Designing a minibinder against a Knr4/Smi1-like domain

A loop phenylalanine was the landmark of this site on a Knr4/Smi1-like domain-containing protein from Pseudomonadota. Near it lay a glycine-rich loop, a short stretch of helix and several acidic side chains. All structures and binding effects here were model predictions, and experiments might show otherwise.

Target sequence: MEQTWKKFEEWLAQHWPEGLSRLNPPATDEQISELERQLEIKLPLDFVACLKVHNGQDGFLSFFDGMEFLSCEEIYSQWAVWKELLDAGEFKDTFSEPDKGIKNHWWSSKWIPFTHNGGGDHLCLDLDPSESGSIGQVITMWHDMEARELQAKTFGDYFQGYVAGVLSGQYVYAEEYGGLINADDV

Starting binder, 66 residues: SRRARRRLRLLVRKILYRFQQRVDEAGGVTDELMADLMRDLRALEDEFGMPADPDLRFIERFERRR

Modelled complex:
């Protein structure tokens, strides 16, 4: 985790120094524990290690290919909007069409959003995968589509792969989008 | 198509980013800024022939101040 962040921060210092300055300080143990209490879950240890380097970002910026990196407070805030909709019965008899390893819920309280694009879409940590999936696997969540797509078996694998893509030029800083996006989209 | 939907989401992201900059400059959300946002989103819907409906309930940073 620390080595991957070191490489990412070196790249940000060269290519997007203002973005580097918008990464928050490390999450405290209290912030992590409060989030886990609010969500009634335990976060994957590799994701906790990530938050303990930076507690998400400040501002409406794209650190993850069109998406913000959420702080502990923002993770709960986004989860709570979804939880309210679930509890209101909004998704009764509504099902997703997920990749193998993901349950076919429209949304689940065990899907912990850690990014947000500003329009109700996320990458999530999946803490209740189907039998062929992995606990803590990274999945997409689209507010307006039934697809749920497996991105990685763990947060650590996702983050390492994403940073490798940044270092190789697959993701680039694009001012008009407020951060990093796939070079194919520019 | 999946490619068209992906492109639409990125263009919505661009509109929302510019909207946030304008909100920051104005010191809050105004009726004029909201009207501009809705016009821009509608233009994307017309161009792509598909909904461009970001769910603004998830955007606490854009919430209108009293």
């Amino acid at each position: 985790m620390e080595q991957t962040w070191k490489k990412f921060e070196e790249w940000l210092a060269q290519h997007w120094p203002e973005g580097l300055s918008r990464l928050n300080p490390p999450a405290t143990d209290e912030q992590i524990s409060e989030l886990e209490r609010q969500l009634e879950i335990k976060l994957p240890l590799d994701f906790v290690a990530c938050l303990k380097v930076h507690n998400g970002q400040d501002g409406f910026l794209s650190f993850f290919d069109g998406m913000e990196f959420l702080s502990c407070e923002e993770i709960y805030s986004q989860w709570a909007v979804w939880k309210e909709l679930l509890d209101a019965g909004e998704f009764k008899d509504t099902f997703s069409e997920p990749d193998k390893g993901i349950k076919n819920h429209w949304w689940s309280s065990k899907w912990i959003p850690f990014t947000h694009n500003g329009g109700g879409d996320h990458l999530c940590l999946d803490l209740d995968p189907s039998e062929s999936g992995s606990i803590g696997q990274v999945i997409t969540m689209w507010h307006d589509m039934e697809a749920r797509e497996l991105q990685a078996k763990t947060f650590g694998d996702y983050f390492q792969g994403y940073v490798a893509g940044v270092l190789s030029g697959q993701y680039v800083y694009a001012e008009e989008y407020g951060g990093l996006i796939n070079a194919d989209d520019v | 198509s999946r490619r068209a939907r992906r492109r639409l989401r990125l263009l919505v992201r661009k509109i929302l980013y510019r909207f946030q900059q304008r909100v920051d400059e104005a010191g809050g959300v105004t009726d004029e800024l909201m009207a501009d946002l809705m016009r821009d989103l509608r233009a994307l819907e017309d161009e792509f022939g598909m909904p461009a409906d970001p769910d603004l309930r998830f955007i606490e940073r854009f919430e209108r101040r009293r």

The binder's first helix ran past that phenylalanine, the target's F60, while a loop and the third helix met the target's G118 to G120 and the helix bearing V81. Each variant was made from the best design so far, called the template, and compared with it. All mutations were in the binder.

1. R13D changed a first-helix arginine that lay against the target's F60 and hydrogen-bonded to the backbone of F60 and Y177. Predicted binding was examined, and the result was a loss relative to the template. The aspartate still touched F60 and bonded to the target's G118 backbone, but the pose shifted and the binder's Y17 left the target's E176 and Y177. A negative charge was probably ill suited to this acidic site.

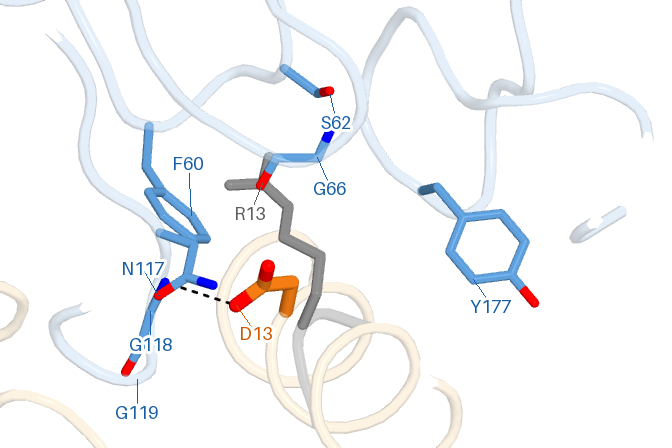
R13D near the target's F60, G118 and Y177, with the old side chain gray, the new one orange and target residues blue. Throughout, dashed lines are the polar contacts of just the one model drawn; only those that persist from model to model count as bonds in the text.

2. E60D shortened a third-helix glutamate that had no steady contact with the target. The variant's modelled binding paralleled the template's. The aspartate made no lasting contact either, which likely explained the indifference, and E60 stayed.

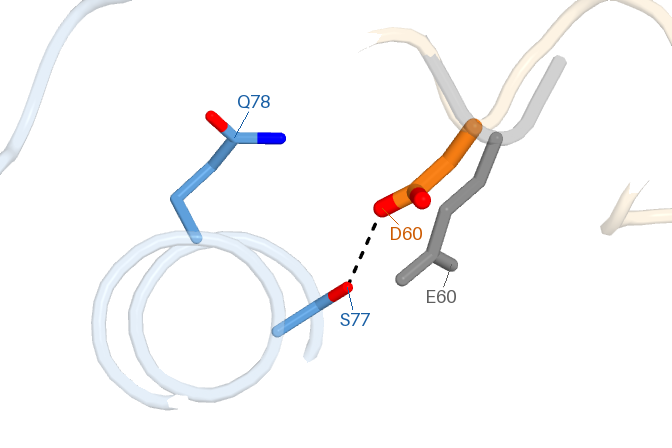
E60D, with the target's S77 and Q78.

3. R61K replaced a third-helix arginine that formed salt bridges with the target's E68 and E74. The mutation was worth a look, because it did not appreciably move predicted binding. The lysine rested against the target's V81 instead, so those bridges seemed dispensable. The template kept R61.

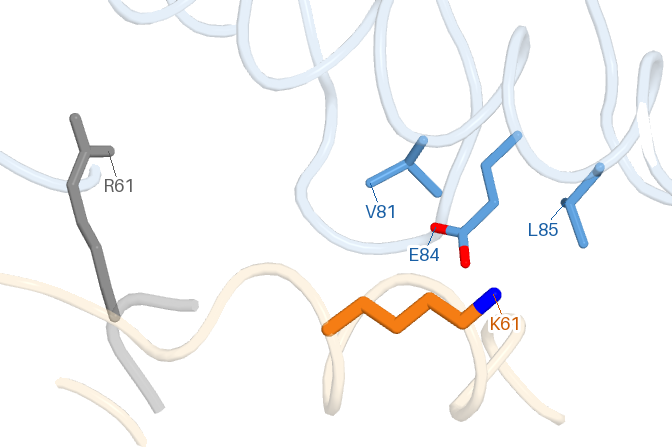
R61K near the target's V81, E84 and L85, with the old binder laid onto the new pose.

4. R5H altered a first-helix arginine that paired with the target's D144 and touched M145. When it was applied, contact with the target was expected to strengthen. The histidine hydrogen-bonded to D144 and nestled against it, M145 and W142, while the binder's R2 and R7 picked up contacts. A compact ring may have fitted this partly aromatic patch better than a long, flexible chain. This variant became the template.

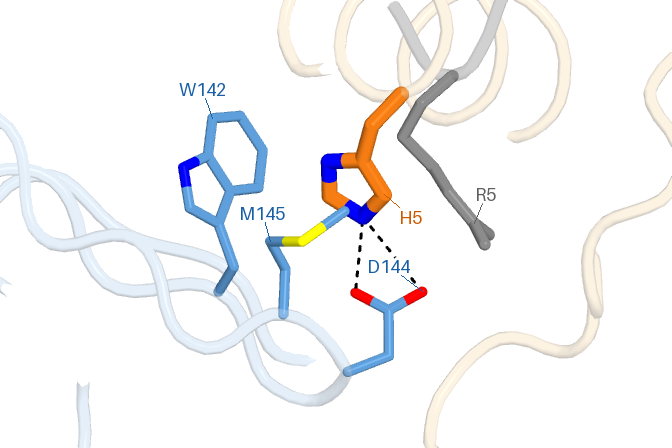
R5H beside the target's W142, D144 and M145.

5. P54Y replaced a loop proline that sat against the target's G119. The predicted result for binding was a loss relative to the template. The tyrosine only grazed the target's H143, and the backbone hydrogen bond between the binder's D55 and the target's G119 disappeared. Proline's rigidity had perhaps held the loop in position, and it was retained.

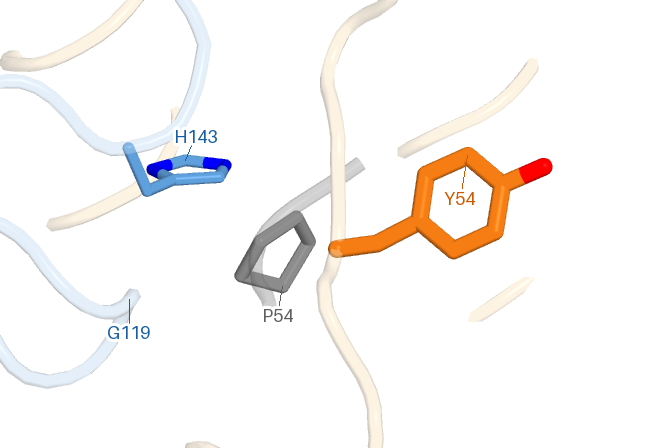
P54Y, with the target's G119 and H143.

6. F58Y added a hydroxyl to a third-helix ring that contacted the target's V81, W82 and G120. The variant's computed binding underperformed the template's. The tyrosine merely brushed the target's Q78 and G120, and the binder's P54 and D55 lost contacts with the target's G119. The polar group was plausibly hard to accommodate in a largely nonpolar spot, and F58 remained.

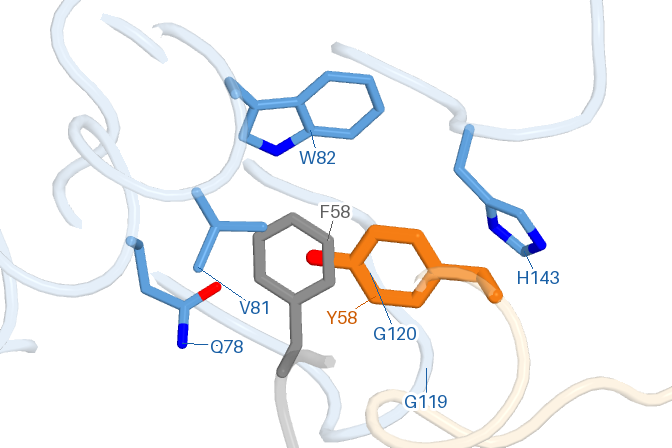
F58Y near the target's Q78, V81, W82 and G120, with the old binder laid onto the new pose.

7. R61K was tried on the template carrying H5, where the arginine still bridged to the target's E68 and E74. It merited a look, because it left modelled binding about where it was. This time the lysine kept the bridge to E68. Either basic residue apparently served, and the template was unchanged.

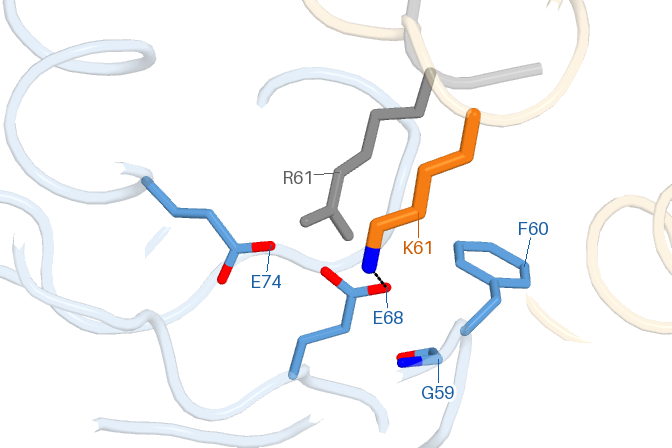
R61K, with the target's E68 and E74.

8. R57L replaced a third-helix arginine that leaned on the target's L85. With it applied, the predicted hold on the target persisted essentially unchanged. The leucine settled against the target's S77, Q78 and V81, but the binder's P54 and D55 gave up contacts with the target's G119. Gains and losses may have cancelled, and the mutation was not carried forward here.

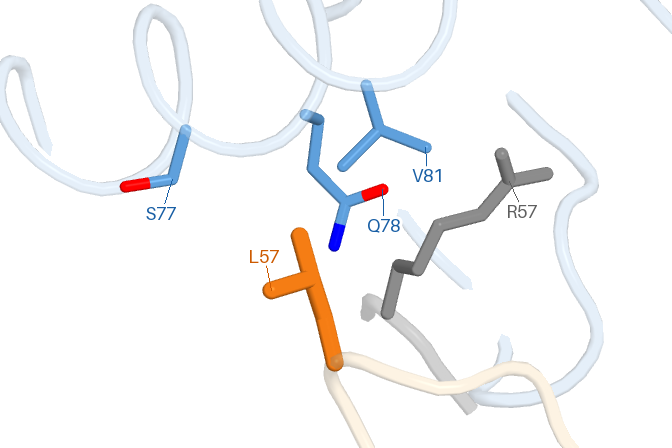
R57L near the target's S77, Q78 and V81, with the old binder laid onto the new pose.

9. R13V and M50R were made together. The binder's R13 had touched the target's F60 and S62 and bonded to the backbone of F60 and Y177, whereas M50, in the loop, had no stable contact. Predicted binding showed a gain over the template. The valine lay against the target's F60 and G66, and the new arginine engaged the target's D144 through a salt bridge and a backbone hydrogen bond. The binder's Q20 also bonded to the F60 backbone, and its R9 paired with the target's D121. Nonpolar packing and charge pairing could both have helped, so neither mutation could take sole credit. Both entered the template.

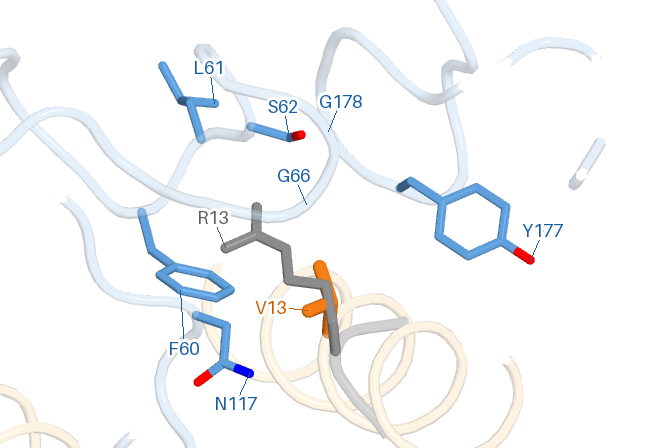
R13V, one of the variant's two mutations, near the target's F60, S62, G66 and Y177.

10. L10R put a charge in place of a first-helix leucine that contacted the target's I181 and D185. The variant's modelled binding fell short of the template's. The arginine formed salt bridges with the target's D65 and D185, yet the binder's V13 lost its contact with F60, Q20 its hydrogen bond and R9 its bridge to D121. The new pairings seemed to come at the neighbours' expense, and L10 stayed.

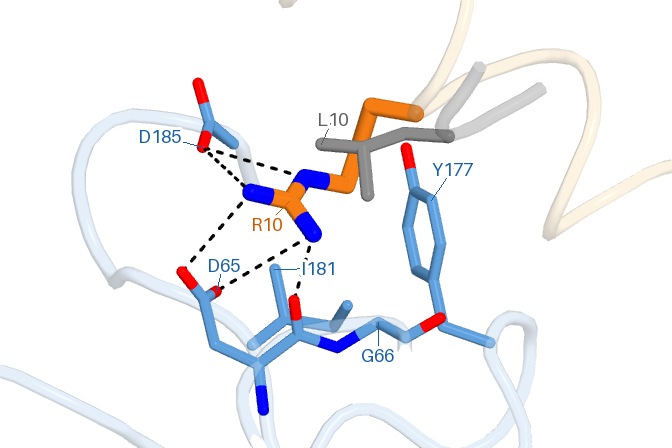
L10R among the target's D65, Y177, I181 and D185.

11. L16M changed a first-helix leucine that touched the target's F60 and G118. It was worth a look, because it impaired predicted binding. The methionine kept only F60, and the binder's D53 came close to the like-charged D144 of the target. Leucine's branched shape probably filled this space better, and it was kept.

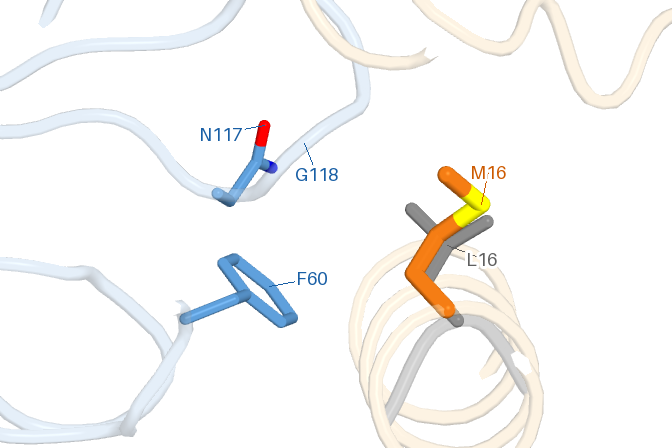
L16M, with the target's F60, N117 and G118.

12. R50Y removed the loop arginine that bonded to the side chain and backbone of the target's D144. When it was applied, binding was expected to stay much the same. The tyrosine scarcely reached D144, although the binder's P51 now touched that residue and R2 met the target's M145. The salt bridge thus looked replaceable, but R50 remained in the template.

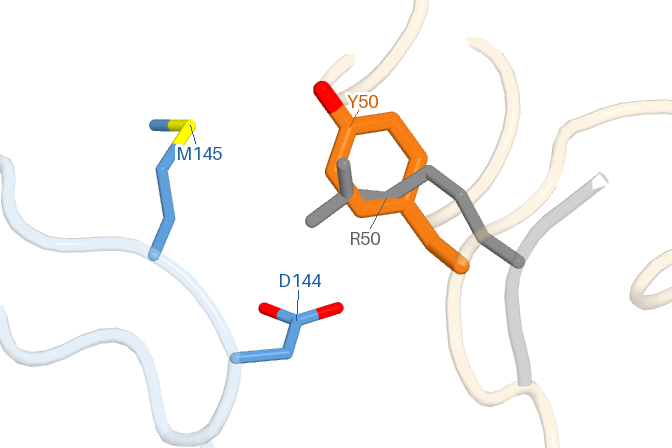
R50Y beside the target's D144 and M145.

13. R57L was tested on the template that now included V13 and R50, where the arginine touched the target's V81. The computed result was a gain in binding over the template. The leucine again met the target's S77, Q78 and V81, and the binder's D55 gained a hydrogen bond to the target's H116. Unlike in variant 8, the loop gave up no backbone bond, which may have let the added packing pay off. L57 was adopted.

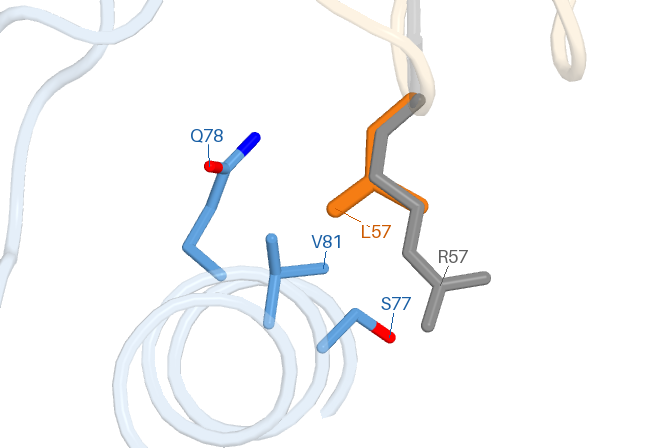
R57L against the target's S77, Q78 and V81.

14. L16F put an aromatic ring in place of the leucine lying against the target's F60 and G118. The variant's predicted binding underperformed the template's by a wide margin. The phenylalanine reached the same residues, but the pose shifted. The binder's D55 lost its bonds to the target's H116 and G118, and R50 its salt bridge with D144. Together with variant 11, this suggested a space closely matched to leucine, which stayed.

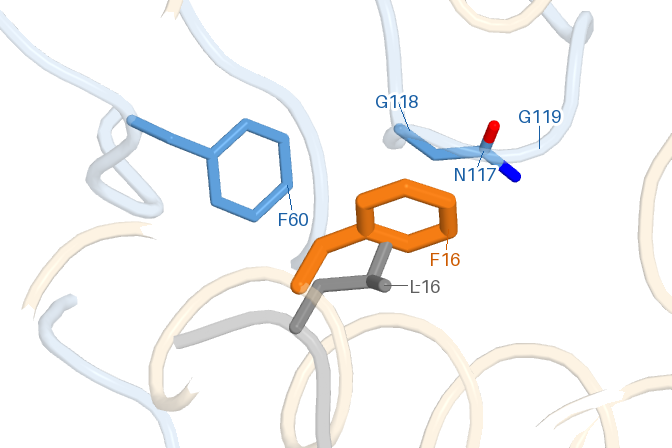
L16F, with the target's F60, G118 and G119.

15. L57I swapped the leucine on the target's S77, Q78 and V81 for its isomer. It deserved a look, because it weakened modelled binding. The isoleucine touched the same residues, and the binder's R61 even gained a bridge to the target's E74, so the contacts did not explain the loss. Isoleucine's lower preference for helices was one possibility. L57 was retained.

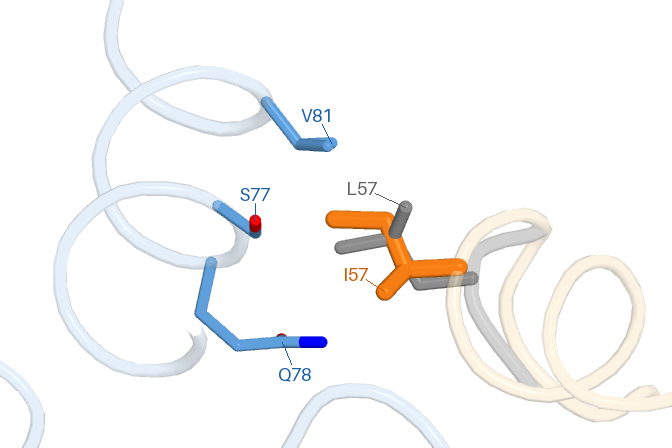
L57I against the target's S77, Q78 and V81.

16. D55Q replaced the loop aspartate that hydrogen-bonded to the target's H116 and to the backbone of G118 and G120, and also touched G119. With this mutation, predicted binding held roughly steady. The glutamine preserved the bonds to H116 and G118 and added one to the target's Q78, which the binder's L57 ceased to touch. Hydrogen bonding appeared to matter more here than charge. The template kept D55.

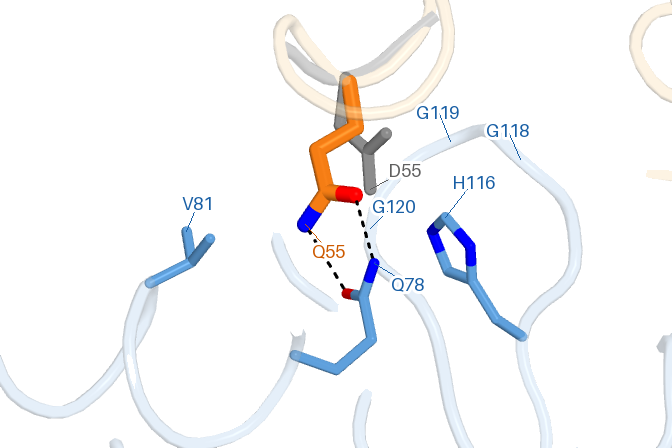
D55Q near the target's Q78, H116, G118 and G120.

17. F58Y was made on a template in which the phenylalanine lay against the target's F60 and G118. The predicted outcome for binding was a loss relative to the template. The tyrosine kept only F60, and the binder's Y17 lost contact with the target's L61. As in variant 6, the hydroxyl seemed to disturb close packing, although the ring had different neighbours. F58 stayed.

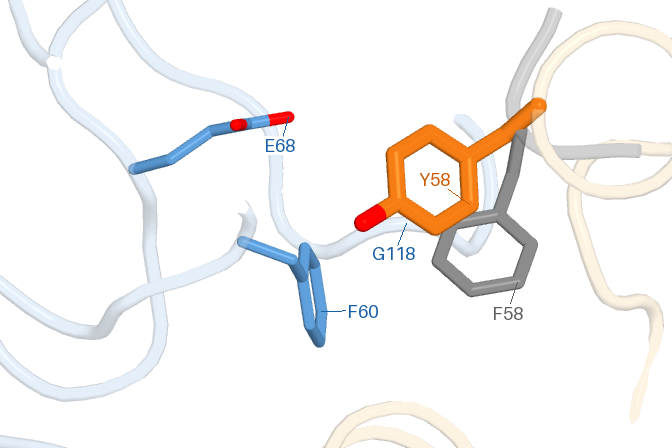
F58Y, with the target's F60, E68 and G118.

The best design was variant 13, carrying R5H, R13V, M50R and R57L. Its predicted binding was far better than that of the starting binder, and its interface was modelled with confidence.

Final sequence: SRRAHRRLRLLVVKILYRFQQRVDEAGGVTDELMADLMRDLRALEDEFGRPADPDLLFIERFERRR

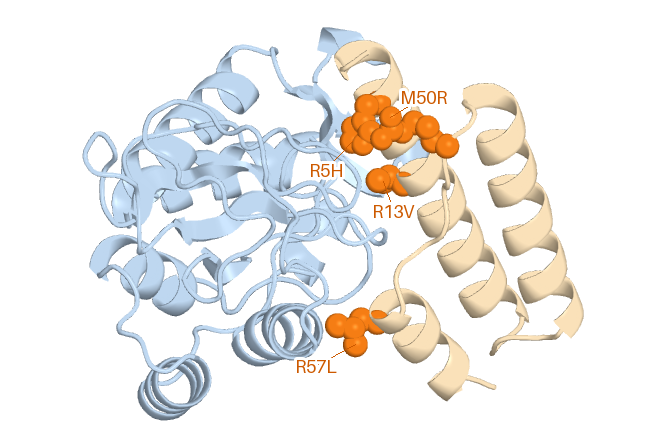
The whole final complex, with the target pale blue, the binder pale orange and side chains that differ from the start as orange spheres.

Overall, the predictions favored a close-fitting, mostly nonpolar cluster around the target's F60, built from the binder's V13, L16, Y17 and F58, with Q20 bonding to the target backbone. Leucine was preferred at binder positions 10, 16 and 57, the last facing the target's S77, Q78 and V81. Histidine suited position 5, beside the target's W142, D144 and M145. In the binder's loop, the predictions favored proline at 54 and accepted aspartate or glutamine at 55, bonded to the target's H116 and G118. The binder's R2, R6, R9, K14, R50 and R61 paired with the target's acidic residues, though position 50 tolerated tyrosine and 61 lysine.

The predictions disfavored an acid at binder position 13, arginine at 10, methionine and especially phenylalanine at 16, tyrosine at 54 or 58, and isoleucine at 57. Extra salt bridges did not rescue a variant that disturbed the fit around the target's F60.